Mutating a minibinder against a gamma carbonic anhydrase family protein

The site on this target, a gamma carbonic anhydrase family protein from Planctomycetota, posed a problem of mixed chemistry. Its loops and strands presented valines, prolines and bare backbone among acidic and basic side chains, so a binder had to cover nonpolar surface while accommodating the charges beside it. All structures and outcomes described here were computed, and none was tested experimentally.

Target sequence: MSLHEIERIGEVFVARSAIIVGDVTLGEGCNIWHHVVLRGDVAPIRLGKRVNVQDGSVLHCTHDVPLEIADDVAIGHLACVHCKRVGPNTLIATRATVLDDCEIGQDCMIGAGAVVPPGTVIPDGSVALGMPAKVIRPIRDRDREYLRRVLTHYRDLARRHAEGEFKPFAPEEAGRTASQAGFGTGESPPTFHSRENPGA

The starting binder, 74 residues with two helices and an N-terminal loop: MKNYDNDSPEEAMAWKRELVKTTIEKMAKELKETKEAIRANVGSKKEAQRLVDKAQASFDRKVVMVKRVTLGEN

A model of the two together, with the target as the first chain:
Amino acid sequence: MSLHEIERIGEVFVARSAIIVGDVTLGEGCNIWHHVVLRGDVAPIRLGKRVNVQDGSVLHCTHDVPLEIADDVAIGHLACVHCKRVGPNTLIATRATVLDDCEIGQDCMIGAGAVVPPGTVIPDGSVALGMPAKVIRPIRDRDREYLRRVLTHYRDLARRHAEGEFKPFAPEEAGRTASQAGFGTGESPPTFHSRENPGA
Amino acid sequence: MKNYDNDSPEEAMAWKRELVKTTIEKMAKELKETKEAIRANVGSKKEAQRLVDKAQASFDRKVVMVKRVTLGEN
């Protein structure tokens, strides 16, 4: 049993290293990646359909304030989502932080590294950036298409992971190359896993 | 990318003011529906009024926050 694996469970994909505990609902097509934490212990966490939660992200909420993530939301690597709701067709980009009781509208993009302070309401169709996050422009068709590609790509990757397409790093094989990489041979050291992150 | 990124400060602010206006209108409609649901489903008139007042206070805070995040108002 290996923590690097992604399992298909009915219509969802869940990394074995993810921690999903308490009152959590996952809609069909959800894909939950490595070291994600979904902790529904102080209020429910509800994910709609086709939600992507990328590596290292944490979803939690305020006591008695359920966290609702609507359909077709992508949550980028190492994001912290500790809010009330996120509307459909929205991207929470890499390392963004969405704090207590925030309400993020539909068709939004919260930029990489942004910090949305407690109680903030991000209007529908907004792109917000920075610390503290501010609305900087409307969402555009290019942004919507980007999100669609992220969601489609990650569902495809999750299936391919579940089918065993990507092998884990094999330290014993890595250590066997000619004369241990550079003991006078000039041979290249062994390669290890490629990292394929589309960026969010 | 459309020319929003290249809009003058006045054009960008006009767009943001319109966004805030429409967002507040949507939230006001939701508040009205919430108040109607409370009155229809909560049997105690005192408890219904308490919940209505709470919903109104929440709406008032959200209006402040929408203006802050969008227009930069404090």

Each variant was made from, and compared with, the best design up to that point, called the parent.

1. Val66→Trp, in the binder's second helix, was predicted to bind far worse and was dropped. The valine had rested against target Val121, whereas the tryptophan variant could not be placed reliably on the target. There was probably too little room for an indole ring between the helix and the target loop.

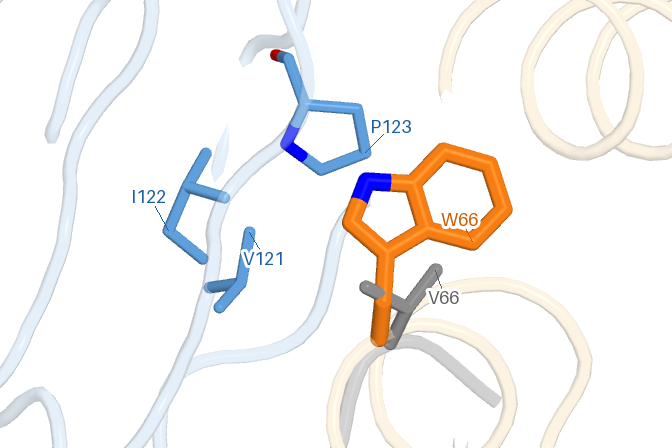
Val66→Trp near target Val121, Ile122 and Pro123, with the old side chain gray, the new one orange and target residues blue. Only one of the repeated predictions is pictured each time, with dashes for its possible hydrogen bonds; the text goes by what most predictions agree on, which may be fewer bonds.

2. Asp7→Leu, in the N-terminal loop, ranked higher and became the parent. Neither side chain made a steady contact with the target. Elsewhere, binder Glu30 gained a salt bridge to target Arg85, and binder Lys62 and Val66 settled against target Glu103 and Pro123, respectively. The benefit may have been indirect, through a small shift in how the helices sat.

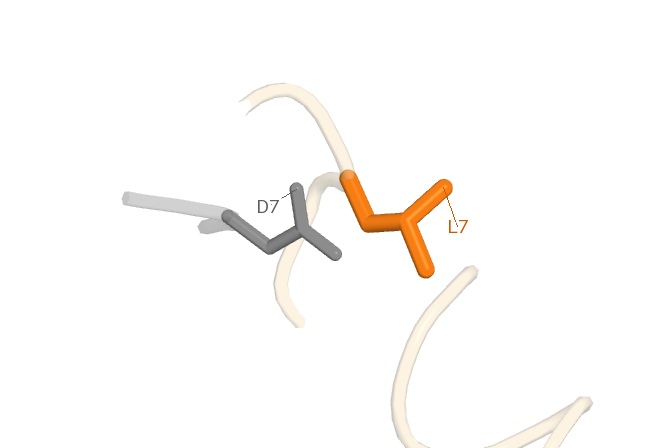
Asp7→Leu, with no target residue near enough to be drawn.

3. Tyr4→Met, in the same loop, left the ranking about the same, and the parent was retained. Methionine lay against target Pro138 as tyrosine had, suggesting that this contact needed neither the ring nor its hydroxyl. Binder Leu7 also reached that proline, while binder Lys62 lost its packing against target Glu103.

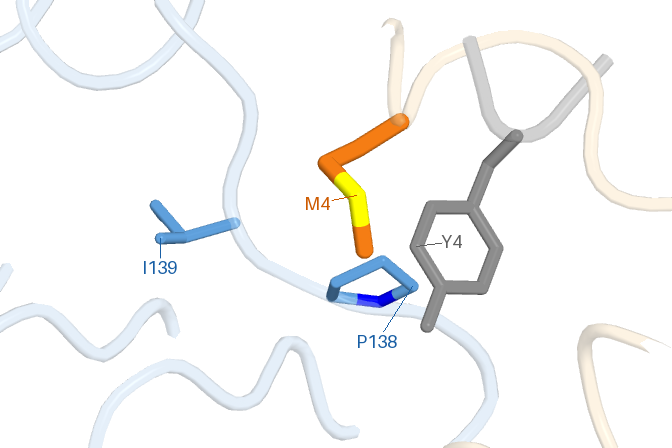
Tyr4→Met near target Pro138 and Ile139, with the old binder superimposed on the new pose.

4. With Tyr4→Val, Met27→Glu and Met65→Leu together, the modelled interface deteriorated, and the set was discarded. Val4 still met target Pro138, and Leu65, on the second helix, still covered target Gly119 and Thr120. On the first helix, position 27 traded a nonpolar contact with target Val121 for a salt bridge to target Arg85, which also put its carboxylate near that of target Glu103. Binder Asp5 gained a backbone hydrogen bond to target Arg140 and Leu7 reached Pro138, but binder Lys62 and Val69 lost packing against target Glu103 and Val135. Charge repulsion and looser packing were plausible costs, although no single mutation could be blamed.

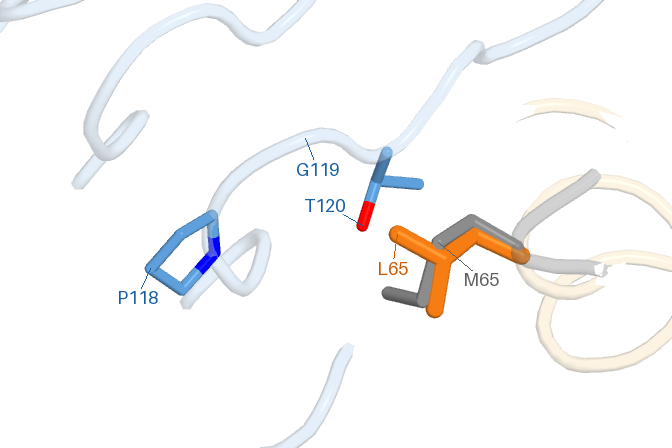
Met65→Leu beside target Pro118, Gly119 and Thr120.

5. Val66→Asp ranked far lower and was not kept. In the parent, this valine touched both Val121 and Pro123 of the target; with aspartate, no dependable arrangement of the complex emerged. Aspartate is close to valine in size, so the likely penalty was stripping water from a charge against a nonpolar surface.

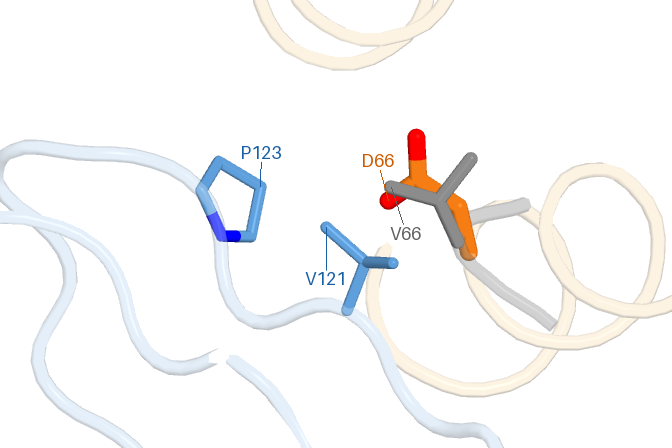
Val66→Asp beside target Val121 and Pro123.

6. The combination of Met1→Ser, Tyr4→Met and Ala12→Leu was computed to be favorable, and all three were carried forward. Ser1 formed a hydrogen bond to target Asp141, where the parent's methionine had no stable partner. Leu12, on the first helix, grazed target Ile136, Arg137 and Pro138, which alanine had not steadily reached. Met4 kept the contact with Pro138, joined by binder Leu7. Since Tyr4→Met alone had been neutral, the gain probably involved one or both of the other mutations.

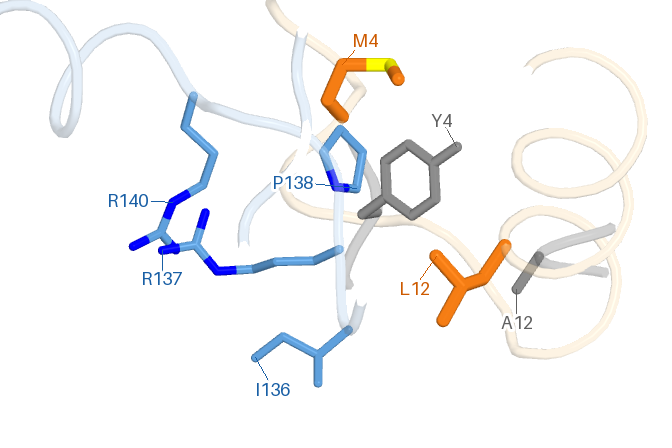
Tyr4→Met and Ala12→Leu with target Ile136, Arg137, Pro138 and Arg140.

7. Met4→Val, Asp5→Glu and Met27→Ile together ranked level with the parent, which stayed in place. In the binder's loop, Val4 touched target Arg140 as well as Pro138, and Glu5 lay along Arg140 while its salt bridge moved from that residue to target Arg142. Ile27 lost methionine's contact with target Val121. Binder Val66 also left target Pro123, and binder Lys62 lost a hydrogen bond to the backbone of target Asp101. Gains in the loop may have offset losses along the helices.

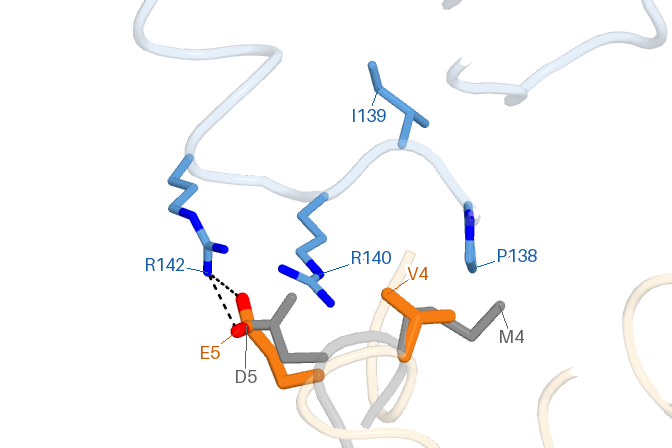
Met4→Val and Asp5→Glu with target Pro138, Ile139, Arg140 and Arg142.

8. Thr23→Gln, Met65→Gln and Val69→Ala made little difference to predicted binding and were not adopted. Gln23, on the first helix, reached target Val121 in addition to Pro123, while Gln65 kept target Gly119 but lost Thr120. Ala69, on the second helix, gave up valine's packing against target Thr120, Ile122, Lys134 and Val135, yet preserved the main-chain hydrogen bond with Val135. Binder Arg68 gained a backbone hydrogen bond to target Lys134, and Lys62 again lost its bond to target Asp101. Backbone pairing, which needs no particular side chain, may have helped the design tolerate the smaller residue.

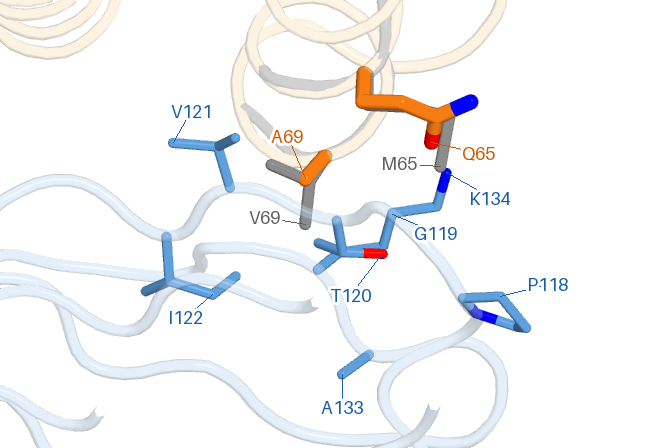
Val69→Ala and Met65→Gln with target Pro118 through Ile122, Ala133 and Lys134.

9. Met4→Lys was computed to be neutral, so methionine stayed. Lysine lost the contact with target Pro138 and found no lasting replacement, and the hydrogen bond from binder Lys62 to target Asp101 disappeared. Packing at position 4 evidently contributed little in this parent, perhaps because other binder residues also covered the proline.

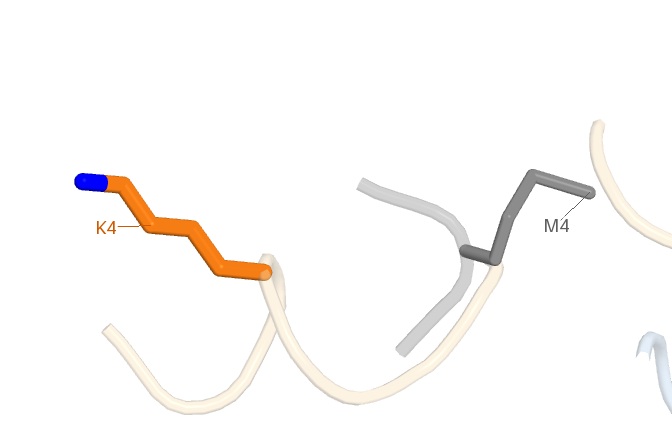
Met4→Lys, with the old binder superimposed on the new pose and no target residue near enough to be drawn.

10. Thr23→Met was predicted to weaken binding and was set aside. Methionine extended threonine's contact with target Pro123 to include Val121. Binder Glu30 moved away from the like charge of target Glu103, and binder Lys62 lost its hydrogen bond to target Asp101. These contacts did not explain the decline, since neutral variants had lost the same bond and Gln23 had touched the same residues.

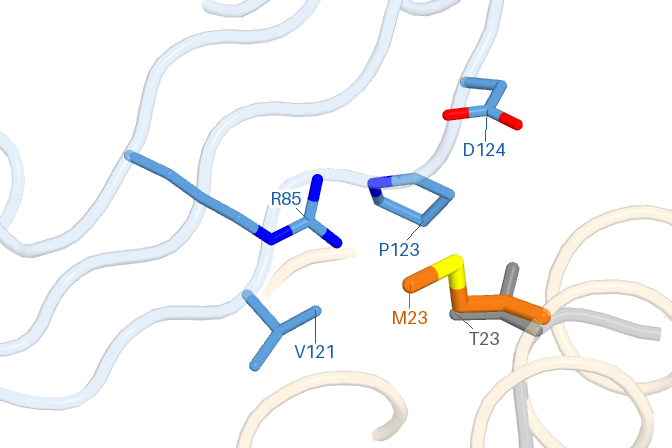
Thr23→Met with target Arg85, Val121, Pro123 and Asp124.

11. With Leu19→Ala, in the first helix, the modelled interface improved, and this variant became the parent. Alanine still touched target Pro123, although binder Thr23 no longer did. One helical turn away, binder Trp15 gained contacts with target Gly125 and Ser126. The smaller side chain probably let the helix settle so that the tryptophan lay more fully against the target.

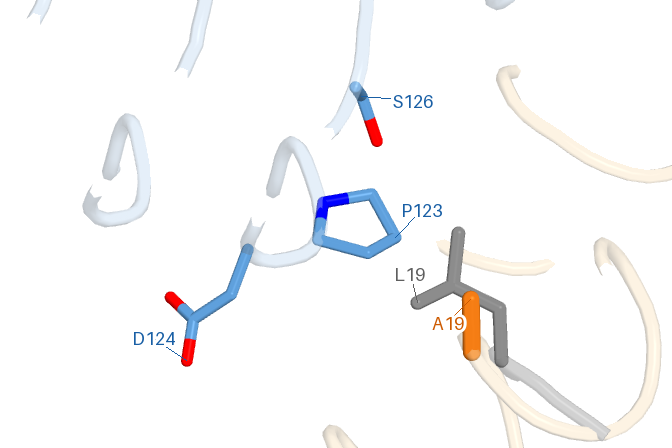
Leu19→Ala beside target Pro123, Asp124 and Ser126.

12. Asp5→Ala ranked about the same as the parent and was not taken forward. The aspartate had leaned on target Arg140 and formed salt bridges with it and Arg142, whereas alanine made no steady contact. Salt bridges on an exposed loop compete with water, which may be why these were dispensable.

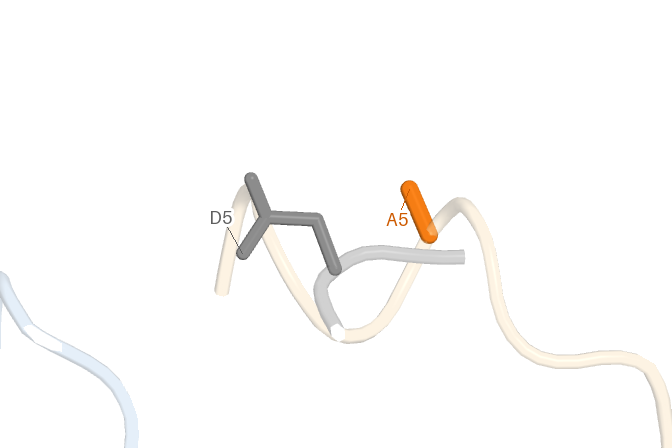
Asp5→Ala, with the old binder overlaid on the new pose and no target residue close enough to be shown.

13. Arg68→Lys, in the second helix, left predicted binding essentially unchanged, and arginine was retained. Both side chains only brushed target Lys134, so the mutation preserved the charge at a position with little contact to lose.

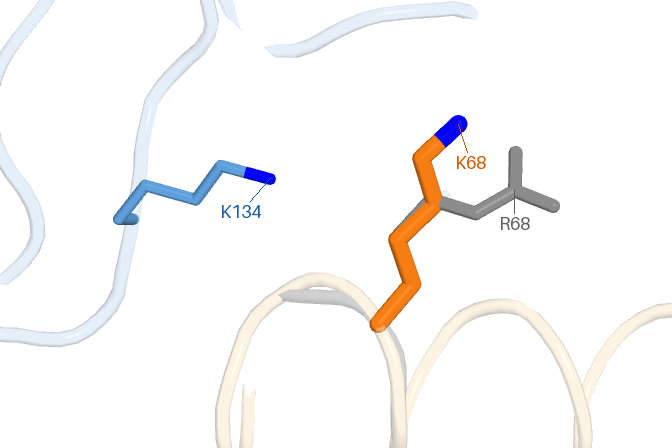
Arg68→Lys beside target Lys134.

14. Trp15→Thr was computed to be strongly unfavorable and was rejected. The indole had spread across target Gly125, Ser126, Val135, Arg137 and Pro138, of which threonine reached only the proline. Binder Lys16 came to rest against Val135, while binder Val69 lost its packing there. A small polar side chain apparently could not replace a broad ring spanning separate stretches of the target chain.

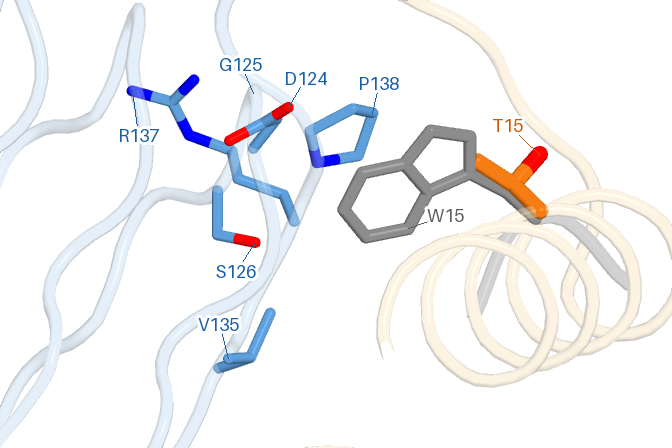
Trp15→Thr with target Asp124, Gly125, Ser126, Val135, Arg137 and Pro138.

15. Val66→Thr was predicted to bind about as well as the parent, which kept its valine. Threonine lost the contact with target Pro123 but stayed against target Val121 and formed a hydrogen bond to its backbone. Unlike tryptophan or aspartate, it is both valine-shaped and uncharged, which probably explained why it was tolerated.

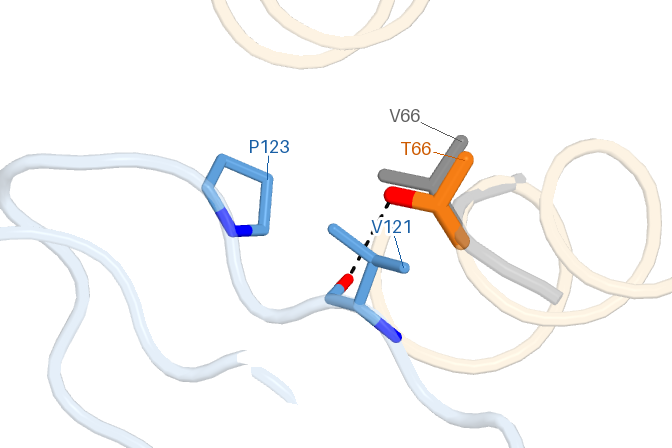
Val66→Thr beside target Val121 and Pro123.

The best design overall was variant 11, which ranked far higher than the start and had a confidently predicted interface. It carried Met1→Ser, Tyr4→Met, Asp7→Leu, Ala12→Leu and Leu19→Ala.

Final sequence: SKNMDNLSPEELMAWKREAVKTTIEKMAKELKETKEAIRANVGSKKEAQRLVDKAQASFDRKVVMVKRVTLGEN

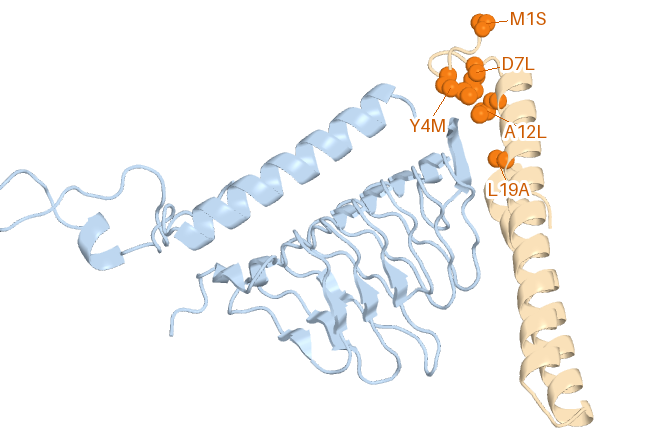
The final complex, with the target pale blue, the binder pale orange and side chains that differ from the start as orange spheres.

The predictions favored a closely fitted, largely nonpolar core. Binder position 15 called for a broad side chain such as tryptophan, spanning the target from Gly125 and Ser126 across to Val135 and Pro138. Position 66 needed a compact, uncharged residue, valine or threonine, against target Val121, and position 19 did better with alanine than leucine over target Pro123. Binder residue 69 paired its backbone with target Val135, while binder Met27 and Met65 covered the target loop from Gly119 to Val121.

Around this core, binder Lys26 paired with target Asp124, Glu30 with target Arg85, and Lys62 with target Asp101 and Glu103, though none of these was mutated to test its worth. Leucine was preferred to aspartate at binder position 7, and positions 4, 5 and 68 tolerated the single mutations tried. The predictions argued most strongly against great bulk or a negative charge at 66 and a small polar residue at 15, and also against methionine at 23 and the combination of Val4, Glu27 and Leu65.